A threonine on a strand of ribose-phosphate diphosphokinase gave this site its character, offering its backbone for pairing with a strand of a 79-residue minibinder. Beside it lay a largely nonpolar helical surface. All structures and effects on binding described here came from structure prediction, and none from laboratory measurement.

Target sequence: MPNIVLFSGSSHQDLSQRVADRLGLELGKVVTKKFSNQETSVEIGESVRGEDVYIIQSGCGEINDNLMELLIMINACKIASSSRVTASRAPISAKLVANMLSVAGADHIITMDLHASQIQGFFDIPVDNLYAEPAVLQWIRENITEWKNCIIVSPDAGGAKRVTSIADRLNVEFALIHKERKKANEVDRMVLVGDVKDRVAILVDDMADTCGTICHAADKLLSAGATKVYAILTHGIFSGPAISRINNASFEAVVVTNTIPQEDKMKHCSKIQVIDISMILAEAIRRTHNGESVSYLFSHVPL

Starting binder: DDDDERWRDAEGNFVLRLRIKLGDLDLPMYIPLNSFRQAKESLRRFREGYRITKRKAREAGEDVDDPDRYSFRYEITRE

A model of the two together, with the target as the first chain:
């Protein structure tokens, strides 16, 4: 019977360690080097023959370097005759990346909060898309005292399905912000559909990068009478001016998961709070190893 | 070709060096392997990935003939 062997890429070792701890495992030995000619080399420091290999590598920071590291790790384990290779990567924002993971030798992919219909249609191997929603719901109920007087808000029309699902499970209302481009005057404006007056507004989205849209949305919600504004995002990429924008914006908190490293960002932004999703990922790995369905995790936070 | 026949069953320190460009991705990789067969298998996998991904990019309207954005280069060397 294969054992679980868990490797971490260099992009997010804290998450990988938390997952290892919950599984009662030590991380497998691996060394990554970047040569002066920019080539990335990875050396697996233990045997994987016949084992059930899981590799965790975040889709953040230096995207090319992190992807190269992950591809080489997958290939090394596959060529060394592991029984199975499962890659855990979030976010996955491009289907071209998914193709490369498959051909490198990944047998299975675990990810979180894809825009699922498009990306799932382009994978040649099984993909389990986990959801942050159960952890987001738990966080809201535990950390926002007045959550029964909240309204769930999408910063664009594309997020309507996500916010209606959360709003239904909390038994609260939802609103949408629609960005309307005025062709005659070239000035974009935001149109709020829904009534946020005297409510706690909770912006929900799968990711934020430079944060221009969510900060503009927060201003719109306050102007429309919201008493407080939270943002809850699965993937806090927070590049460029993002941290400066959040610090200058009127958020009560900006809540993200730890699919992407947040420790350095938190040093420069006290508004950032983190939902740890390591228990979700660890349980998904345990269930995958044992041939169990992960579908329970789509609506529940494991213990 | 000549290296394929000379090294077909060779064991030892082989390196597959790849540089794959796919749109905005630029992936220069250094892959040490224990045999020529392993090097060729890894090369086959990555070359197939490049071909499939390039075809999908073309179908989506990308200019896949731009060598600054789409290229596949490799070299297999022995210690």
């Amino acid at each position: 019977m294969p054992n679980i062997v868990l490797f971490s890429g260099s992009s997010h070792q804290d998450l990988s360690q938390r997952v290892a701890d919950r599984l009662g495992l030590e991380l497998g030995k691996v060394v990554t080097k970047k040569f002066s000619n920019q080539e990335t080399s990875v050396e697996i420091g233990e045997s994987v023959r016949g084992e059930d290999v899981y590799i965790i590598q975040s889709g953040c920071g230096e995207i090319n370097d992190n992807l190269m590291e992950l591809l080489i790790m997958i290939n090394a384990c596959k060529i060394a005759s592991s029984s199975r290779v499962t890659a855990s990567r979030a976010p996955i924002s491009a289907k071209l990346v998914a193709n490369m993971l498959s051909v490198a030798g990944a047998d299975h992919i675990i990810t979180m909060d894809l825009h699922a219909s498009q990306i799932q249609g382009f994978f040649d191997i099984p993909v389990d898309n986990l959801y942050a929603e159960p952890a987001v719901l738990q966080w809201i109920r535990e950390n926002i005292t007045e959550w029964k007087n909240c309204i769930i808000v999408s910063p664009d029309a594309g997020g309507a399905k996500r916010v209606t699902s959360i709003a239904d499970r909390l038994n609260v209302e939802f609103a949408l912000i629609h960005k309307e481009r005025k062709k005659a005057n070239e000035v974009d404006r935001m149109v709020l559909v829904g009534d946020v007056k005297d409510r706690v507004a909770i912006l929900v989205d799968d990711m934020a990068d430079t944060c221009g849209t969510i900060c503009h949305a927060a201003d719109k919600l306050l102007s429309a009478g919201a008493t407080k504004v939270y943002a809850i995002l699965t993937h806090g990429i927070f590049s460029g001016p993002a941290i400066s924008r959040i610090n200058n914006a009127s958020f009560e908190a900006v809540v993200v998961t730890n699919t992407i490293p947040q420790e350095d960002k938190m040093k420069h932004c006290s508004k950032i709070q983190v939902i740890d999703i390591s228990m979700i990922l660890a349980e998904a790995i345990r269930r995958t190893h044992n041939g169990e369905s992960v579908s329970y995790l789509f609506s529940h936070v494991p213990l | 070709d000549d290296d394929d026949e000379r090294w077909r069953d060779a064991e030892g320190n082989f390196v597959l060096r790849l540089r794959i460009k796919l749109g905005d991705l630029d992936l220069p990789m250094y892959i040490p392997l224990n045999s020529f067969r392993q090097a060729k298998e890894s090369l086959r996998r990555f070359r197939e990935g490049y071909r499939i991904t390039k075809r999908k990019a073309r179908e989506a309207g990308e200019d896949v003939d731009d060598p600054d954005r789409y290229s596949f280069r490799y070299e297999i060397t022995r210690e």

The binder's second strand paired with that threonine, Thr40, while its second helix lay across the target's helices. Each design was compared with the reference, the best design up to that point, initially the starting binder.

## Design 1: P28T

P28T gave a poorer predicted binder. In the second strand, Pro28 had rested against the target's Gln38, Glu39 and Met68 while pairing with the Thr40 backbone. The threonine variant could not be placed reliably, so the cause remained uncertain.

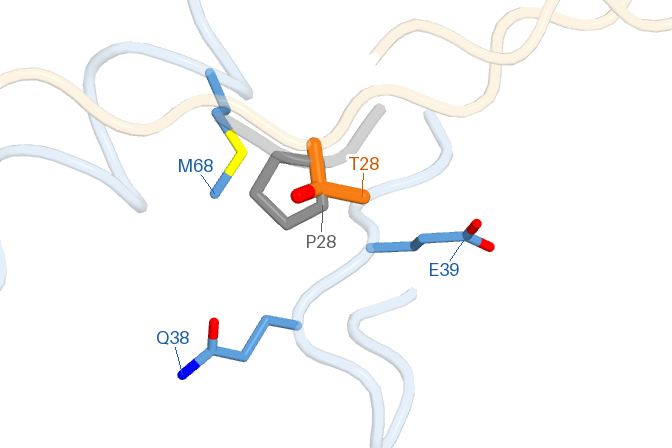
P28T near the target's Gln38, Glu39 and Met68, with the old side chain gray, the new one orange and target residues blue. These views use one predicted model apiece and draw its polar contacts as dashes; some don't hold up in repeat predictions, and the text doesn't count them.

## Design 2: I31Y

I31Y was expected to hurt binding. The binder's Ile31, farther along the strand, had made a nonpolar contact with the target's Ile72. Tyrosine may have been too bulky there, though no dependable complex emerged to show it.

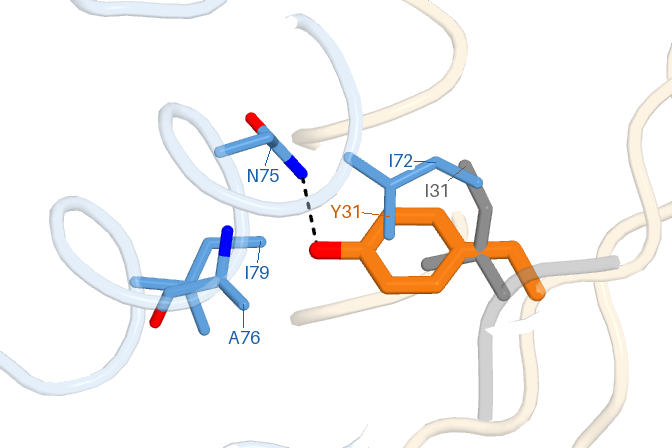
I31Y beside the target's Ile72, Asn75, Ala76 and Ile79.

## Design 3: P28E

With P28E, the design was a poorer predicted binder, and its position on the target was unresolved. Glutamate put a negative charge where proline had touched the target's Glu39, making repulsion a plausible cause.

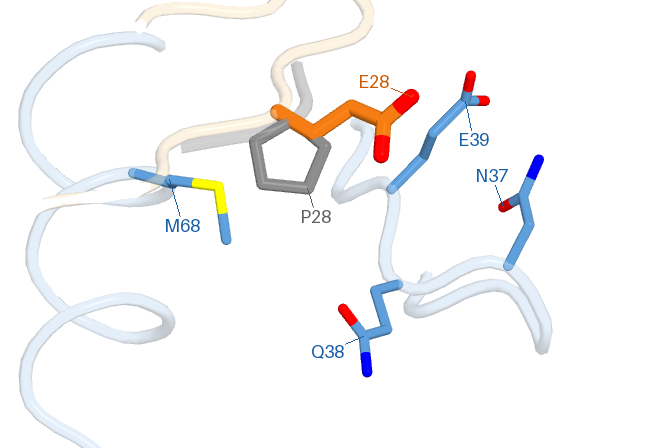
P28E with the target's Asn37, Gln38, Glu39 and Met68.

## Design 4: D26G and T53S

Together, D26G and T53S made a far poorer predicted binder. Asp26 had hydrogen-bonded through its backbone to the target's Asn64, and Thr53, in the second helix, had leaned on the target's Leu96. Glycine loosens a strand and serine offers less packing surface, but no convincing arrangement formed and neither substitution could be singled out.

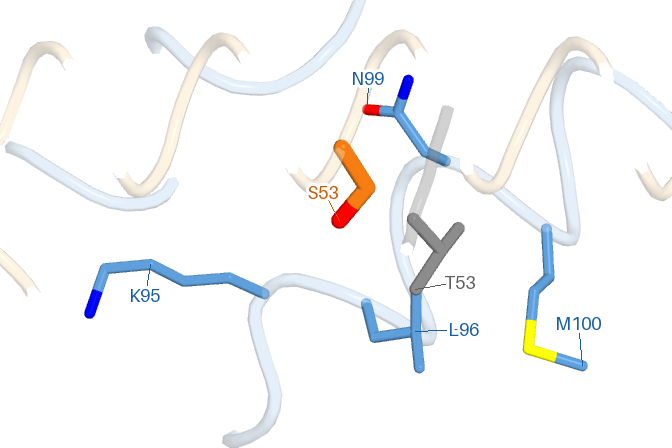
T53S among the target's Lys95, Leu96, Asn99 and Met100.

## Design 5: G49Y

The substitution G49Y was expected to hurt. Gly49, in the binder's second helix, had only grazed the target's Met100 and Val103. Such light contact need not mean spare room, and an aromatic ring may have held the helices apart. The modelled complex was too uncertain to confirm this.

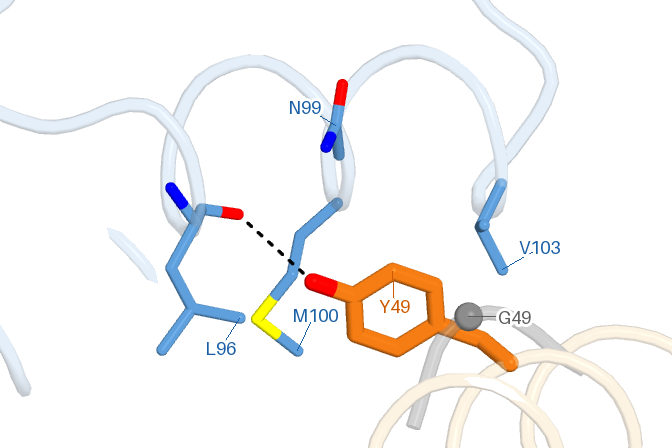
G49Y facing the target's Leu96, Asn99, Met100 and Val103.

## Design 6: E41K

A poorer predicted binder resulted from E41K. The binder's helical Glu41 had lain against the target's Ile79, and the lysine variant found no reliable placement. That nonpolar contact did not explain why reversing the charge should matter.

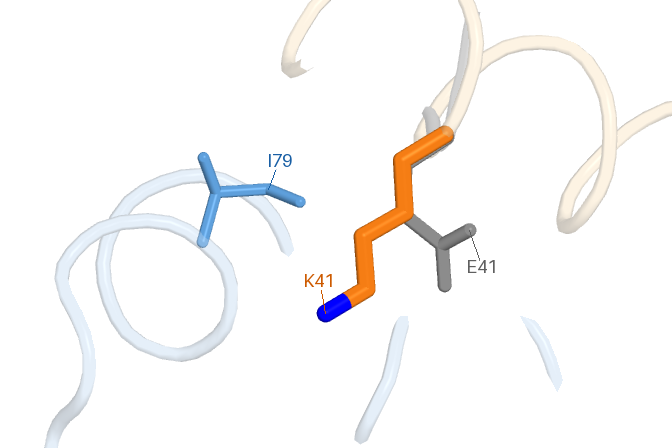
E41K next to the target's Ile79.

## Design 7: L27Y and I31W

Combining L27Y with I31W was expected to hurt. In the binder's strand, Leu27 had nestled against the target's Asn64, Leu67 and Met68, and Ile31 against Ile72. Both side chains grew, and no trustworthy complex remained. Tryptophan might have shared the difficulty of tyrosine at position 31, but the effects could not be separated.

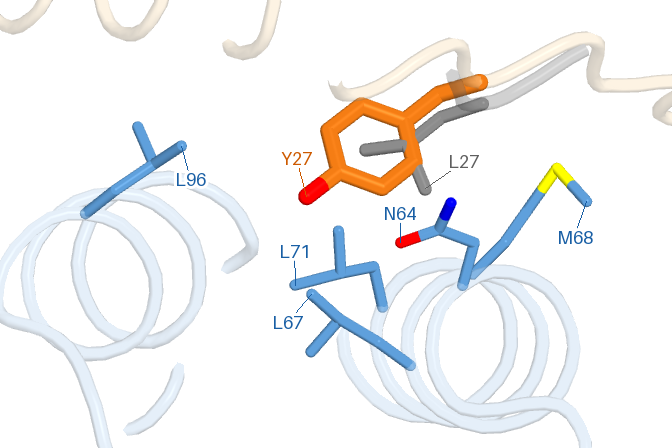
L27Y near the target's Asn64, Leu67, Met68, Leu71 and Leu96.

## Design 8: G49R

G49R yielded a poorer predicted binder, with no well-defined placement. Arginine brought length and charge to where glycine had skimmed the target's Met100 and Val103. Since the chemically different tyrosine had fared similarly, crowding was the simplest inference.

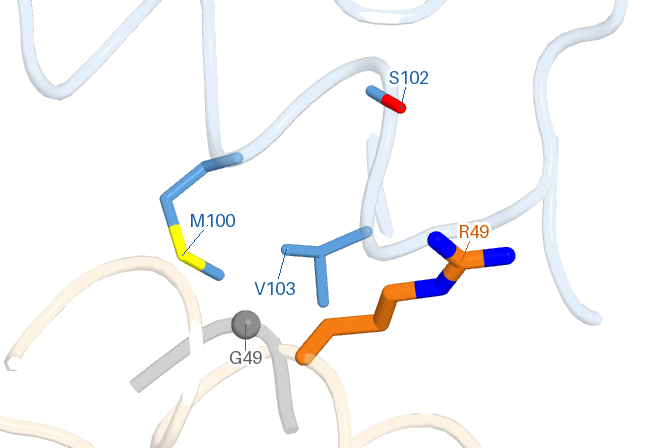
G49R alongside the target's Met100, Ser102 and Val103.

## Design 9: P28N and V64P

Pairing P28N with V64P gave a better predicted binder, which became the reference. Asn28 gave up proline's contact with the target's Met68, but still touched Gln38 and Glu39, paired with Thr40, and added a hydrogen bond to the Asn37 backbone. The binder's Leu22 also reached the target's Leu96.

Binder position 64, in a loop, made no lasting target contact as either valine or proline. The new hydrogen bond was thus an attractive explanation, although a contribution from the loop could not be excluded.

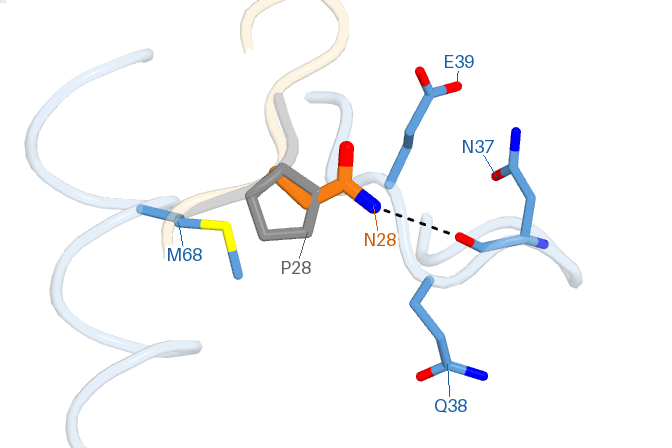
P28N beside the target's Asn37, Gln38, Glu39 and Met68.

## Design 10: K56R

K56R was expected to help, and was carried forward. In the reference's second helix, Lys56 had formed a salt bridge with the target's Asp124 and a hydrogen bond with Asn99, but had also pressed against the like-charged Lys95. Arg56 kept the Asn99 bond, lost the Asp124 and Lys95 contacts, and hydrogen-bonded to the Phe122 backbone. The binder's Ile52 also settled against Asn99. Relief from repulsion and a new backbone partner may have outweighed the lost salt bridge.

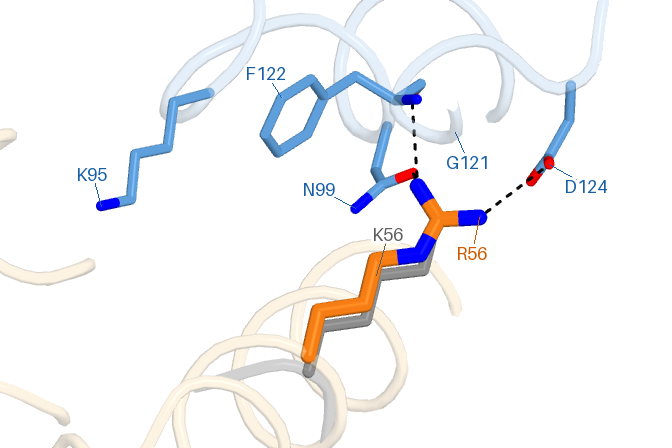
K56R among the target's Lys95, Asn99, Gly121, Phe122 and Asp124.

## Design 11: E41D

With E41D, the design was a poorer predicted binder. Glu41 had packed against the target's Ile79, which the shorter aspartate scarcely reached. The charge was unchanged, so lost reach or aspartate's lower helix propensity may have mattered. Length alone could not account for the earlier lysine result.

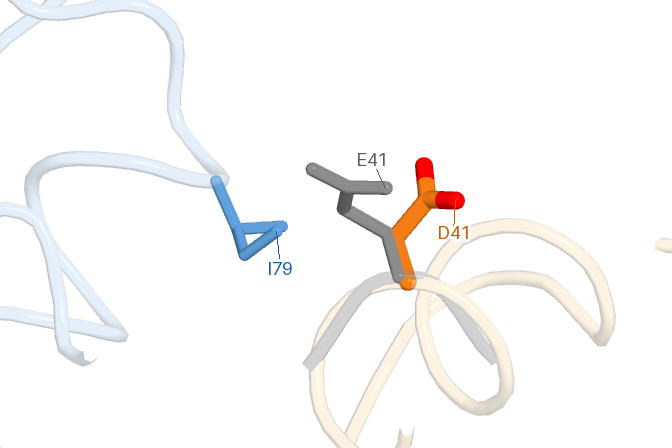
E41D opposite the target's Ile79.

## Design 12: Q38L and F46V

Q38L and F46V together were expected to hurt greatly. In the binder's helix, Gln38 had touched the target's Ile79, while Phe46 had spanned Leu71, Asn75, Met100 and Ala104. Valine could hardly cover the same surface, but the variant had no credible placement and the leucine's share was unknown.

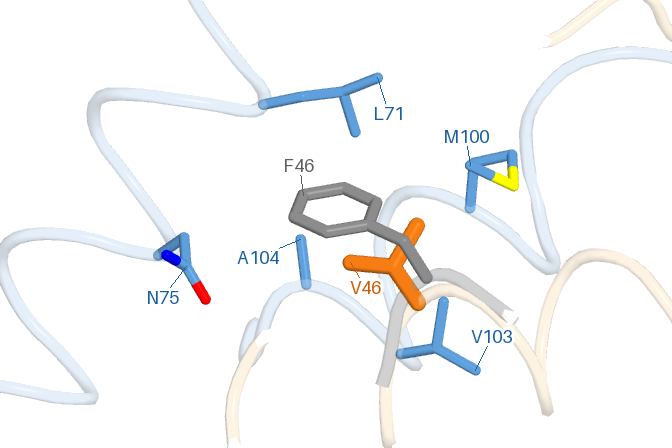
F46V, laid onto the earlier design's pose, with the target's Leu71, Asn75, Met100, Val103 and Ala104.

## Design 13: Y30R

Y30R produced a better predicted binder and the next reference. Like Tyr30, Arg30 lay against the target's Phe35, Glu39 and Ser41 and paired with Thr40. It also formed a hydrogen bond through its backbone to Ser41, which may have secured the strand. A positive charge could suit the nearby Glu39, although no salt bridge from Arg30 appeared.

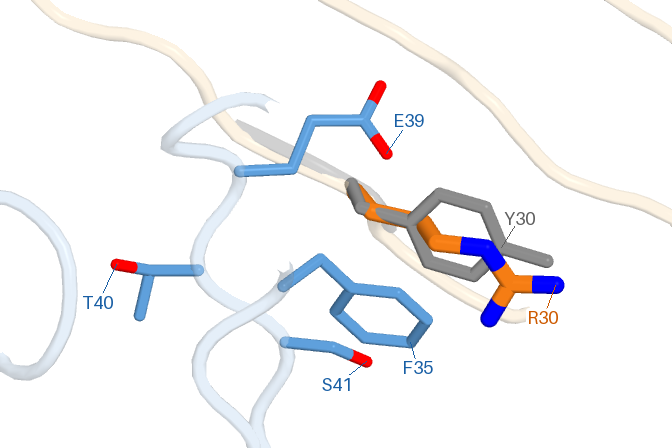
Y30R against the target's Phe35, Glu39, Thr40 and Ser41.

## Design 14: N28E

A far poorer predicted binder came from N28E. Glu28 preserved the contacts with the target's Gln38, Glu39 and Thr40, but lost asparagine's hydrogen bond to the Asn37 backbone. Elsewhere, the binder's Gly49 lost a backbone hydrogen bond to the target's Asn99, while Arg56 regained a bond to that residue. Unlike an amide, a carboxylate cannot donate a hydrogen bond, and its charge beside Glu39 probably added a penalty, consistent with P28E.

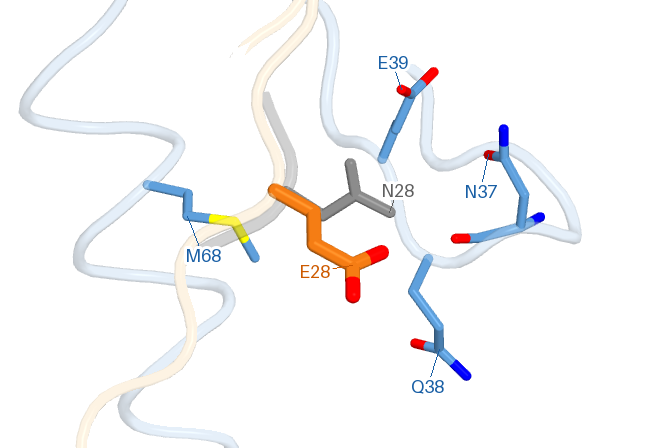
N28E near the target's Asn37, Gln38, Glu39 and Met68.

## Design 15: N28Y and F46M

N28Y with F46M was expected to hurt substantially. Tyr28 retained the target's Glu39 and Thr40 as partners but lost Asn37 and Gln38. Met46 still touched the target's Asn75 and Ala104, but missed Leu71 and Met100, which phenylalanine had covered.

The binder's Arg45 also parted from the target's Val103, and Gly49 lost its bond to Asn99, although Arg56 gained bonds to Asn99 and Asp124. With both strand and helix affected, neither substitution could be blamed alone.

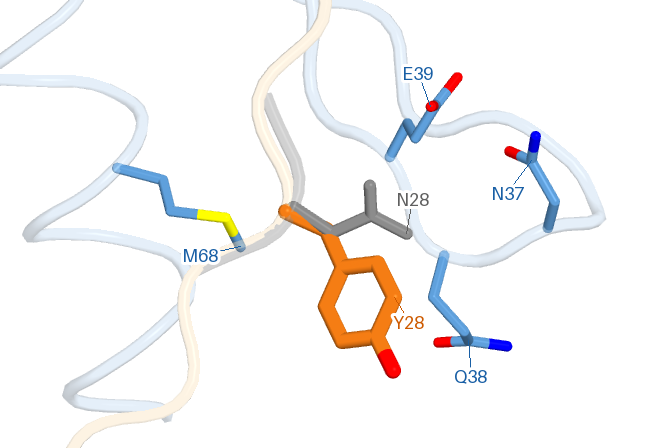
N28Y with the target's Asn37, Gln38, Glu39 and Met68.

## Design 16: L27F

L27F made a better predicted binder and was kept. In the reference, Leu27 had by then touched only the target's Met68, whereas Phe27 spread across Asn64, Leu67, Met68 and Leu71. The binder's Leu25 gained contact with Asn64, and its Ile31 left Ile72. The broad ring probably filled this mostly nonpolar patch more fully. The earlier tyrosine design did not contradict this, since it had carried a hydroxyl group and I31W as well.

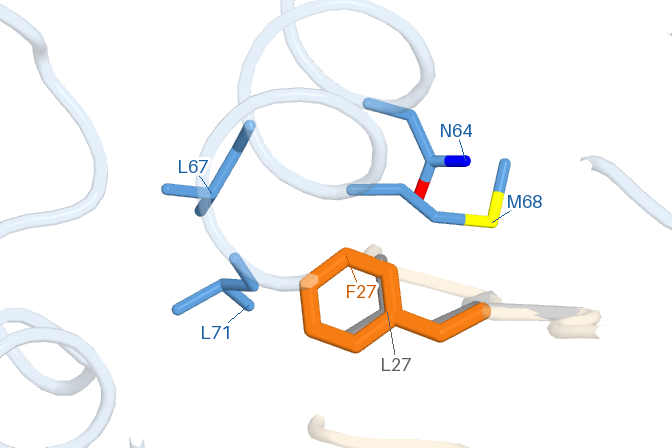
L27F against the target's Asn64, Leu67, Met68 and Leu71.

## What the predictions favored

Design 16 was the best overall, carrying L27F, P28N, Y30R, K56R and V64P. It was a far better predicted binder than the start, with a confidently modelled interface.

Final binder: DDDDERWRDAEGNFVLRLRIKLGDLDFNMRIPLNSFRQAKESLRRFREGYRITKRRAREAGEDPDDPDRYSFRYEITRE

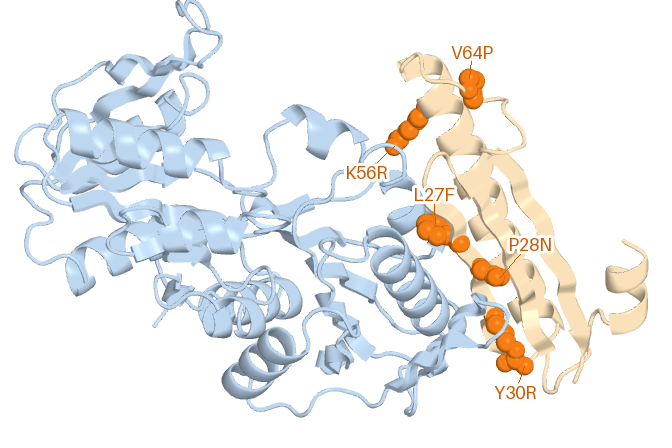
The final complex, with the target pale blue, the binder pale orange and side chains that differ from the start as orange spheres.

Along the binder's strand, the predictions favored backbone pairing with the target's Thr40 through positions 28 and 30. They preferred a small neutral amide at 28, able to reach the Asn37 backbone, and arginine at 30. A nonpolar aromatic ring at 27 suited the patch around the target's Leu67, Met68 and Leu71.

Along the binder's helix, they favored arginine at 56, reaching the target's Phe122 backbone, glutamate at 41 against Ile79, and glycine at 49. Phenylalanine at 46, against the target's Leu71, Asn75 and Ala104, appeared worth keeping, though it was never changed alone.

The binder substitutions they argued against were glutamate or threonine at 28, large aromatics at 31, bulky side chains at 49, and lysine or aspartate at 41.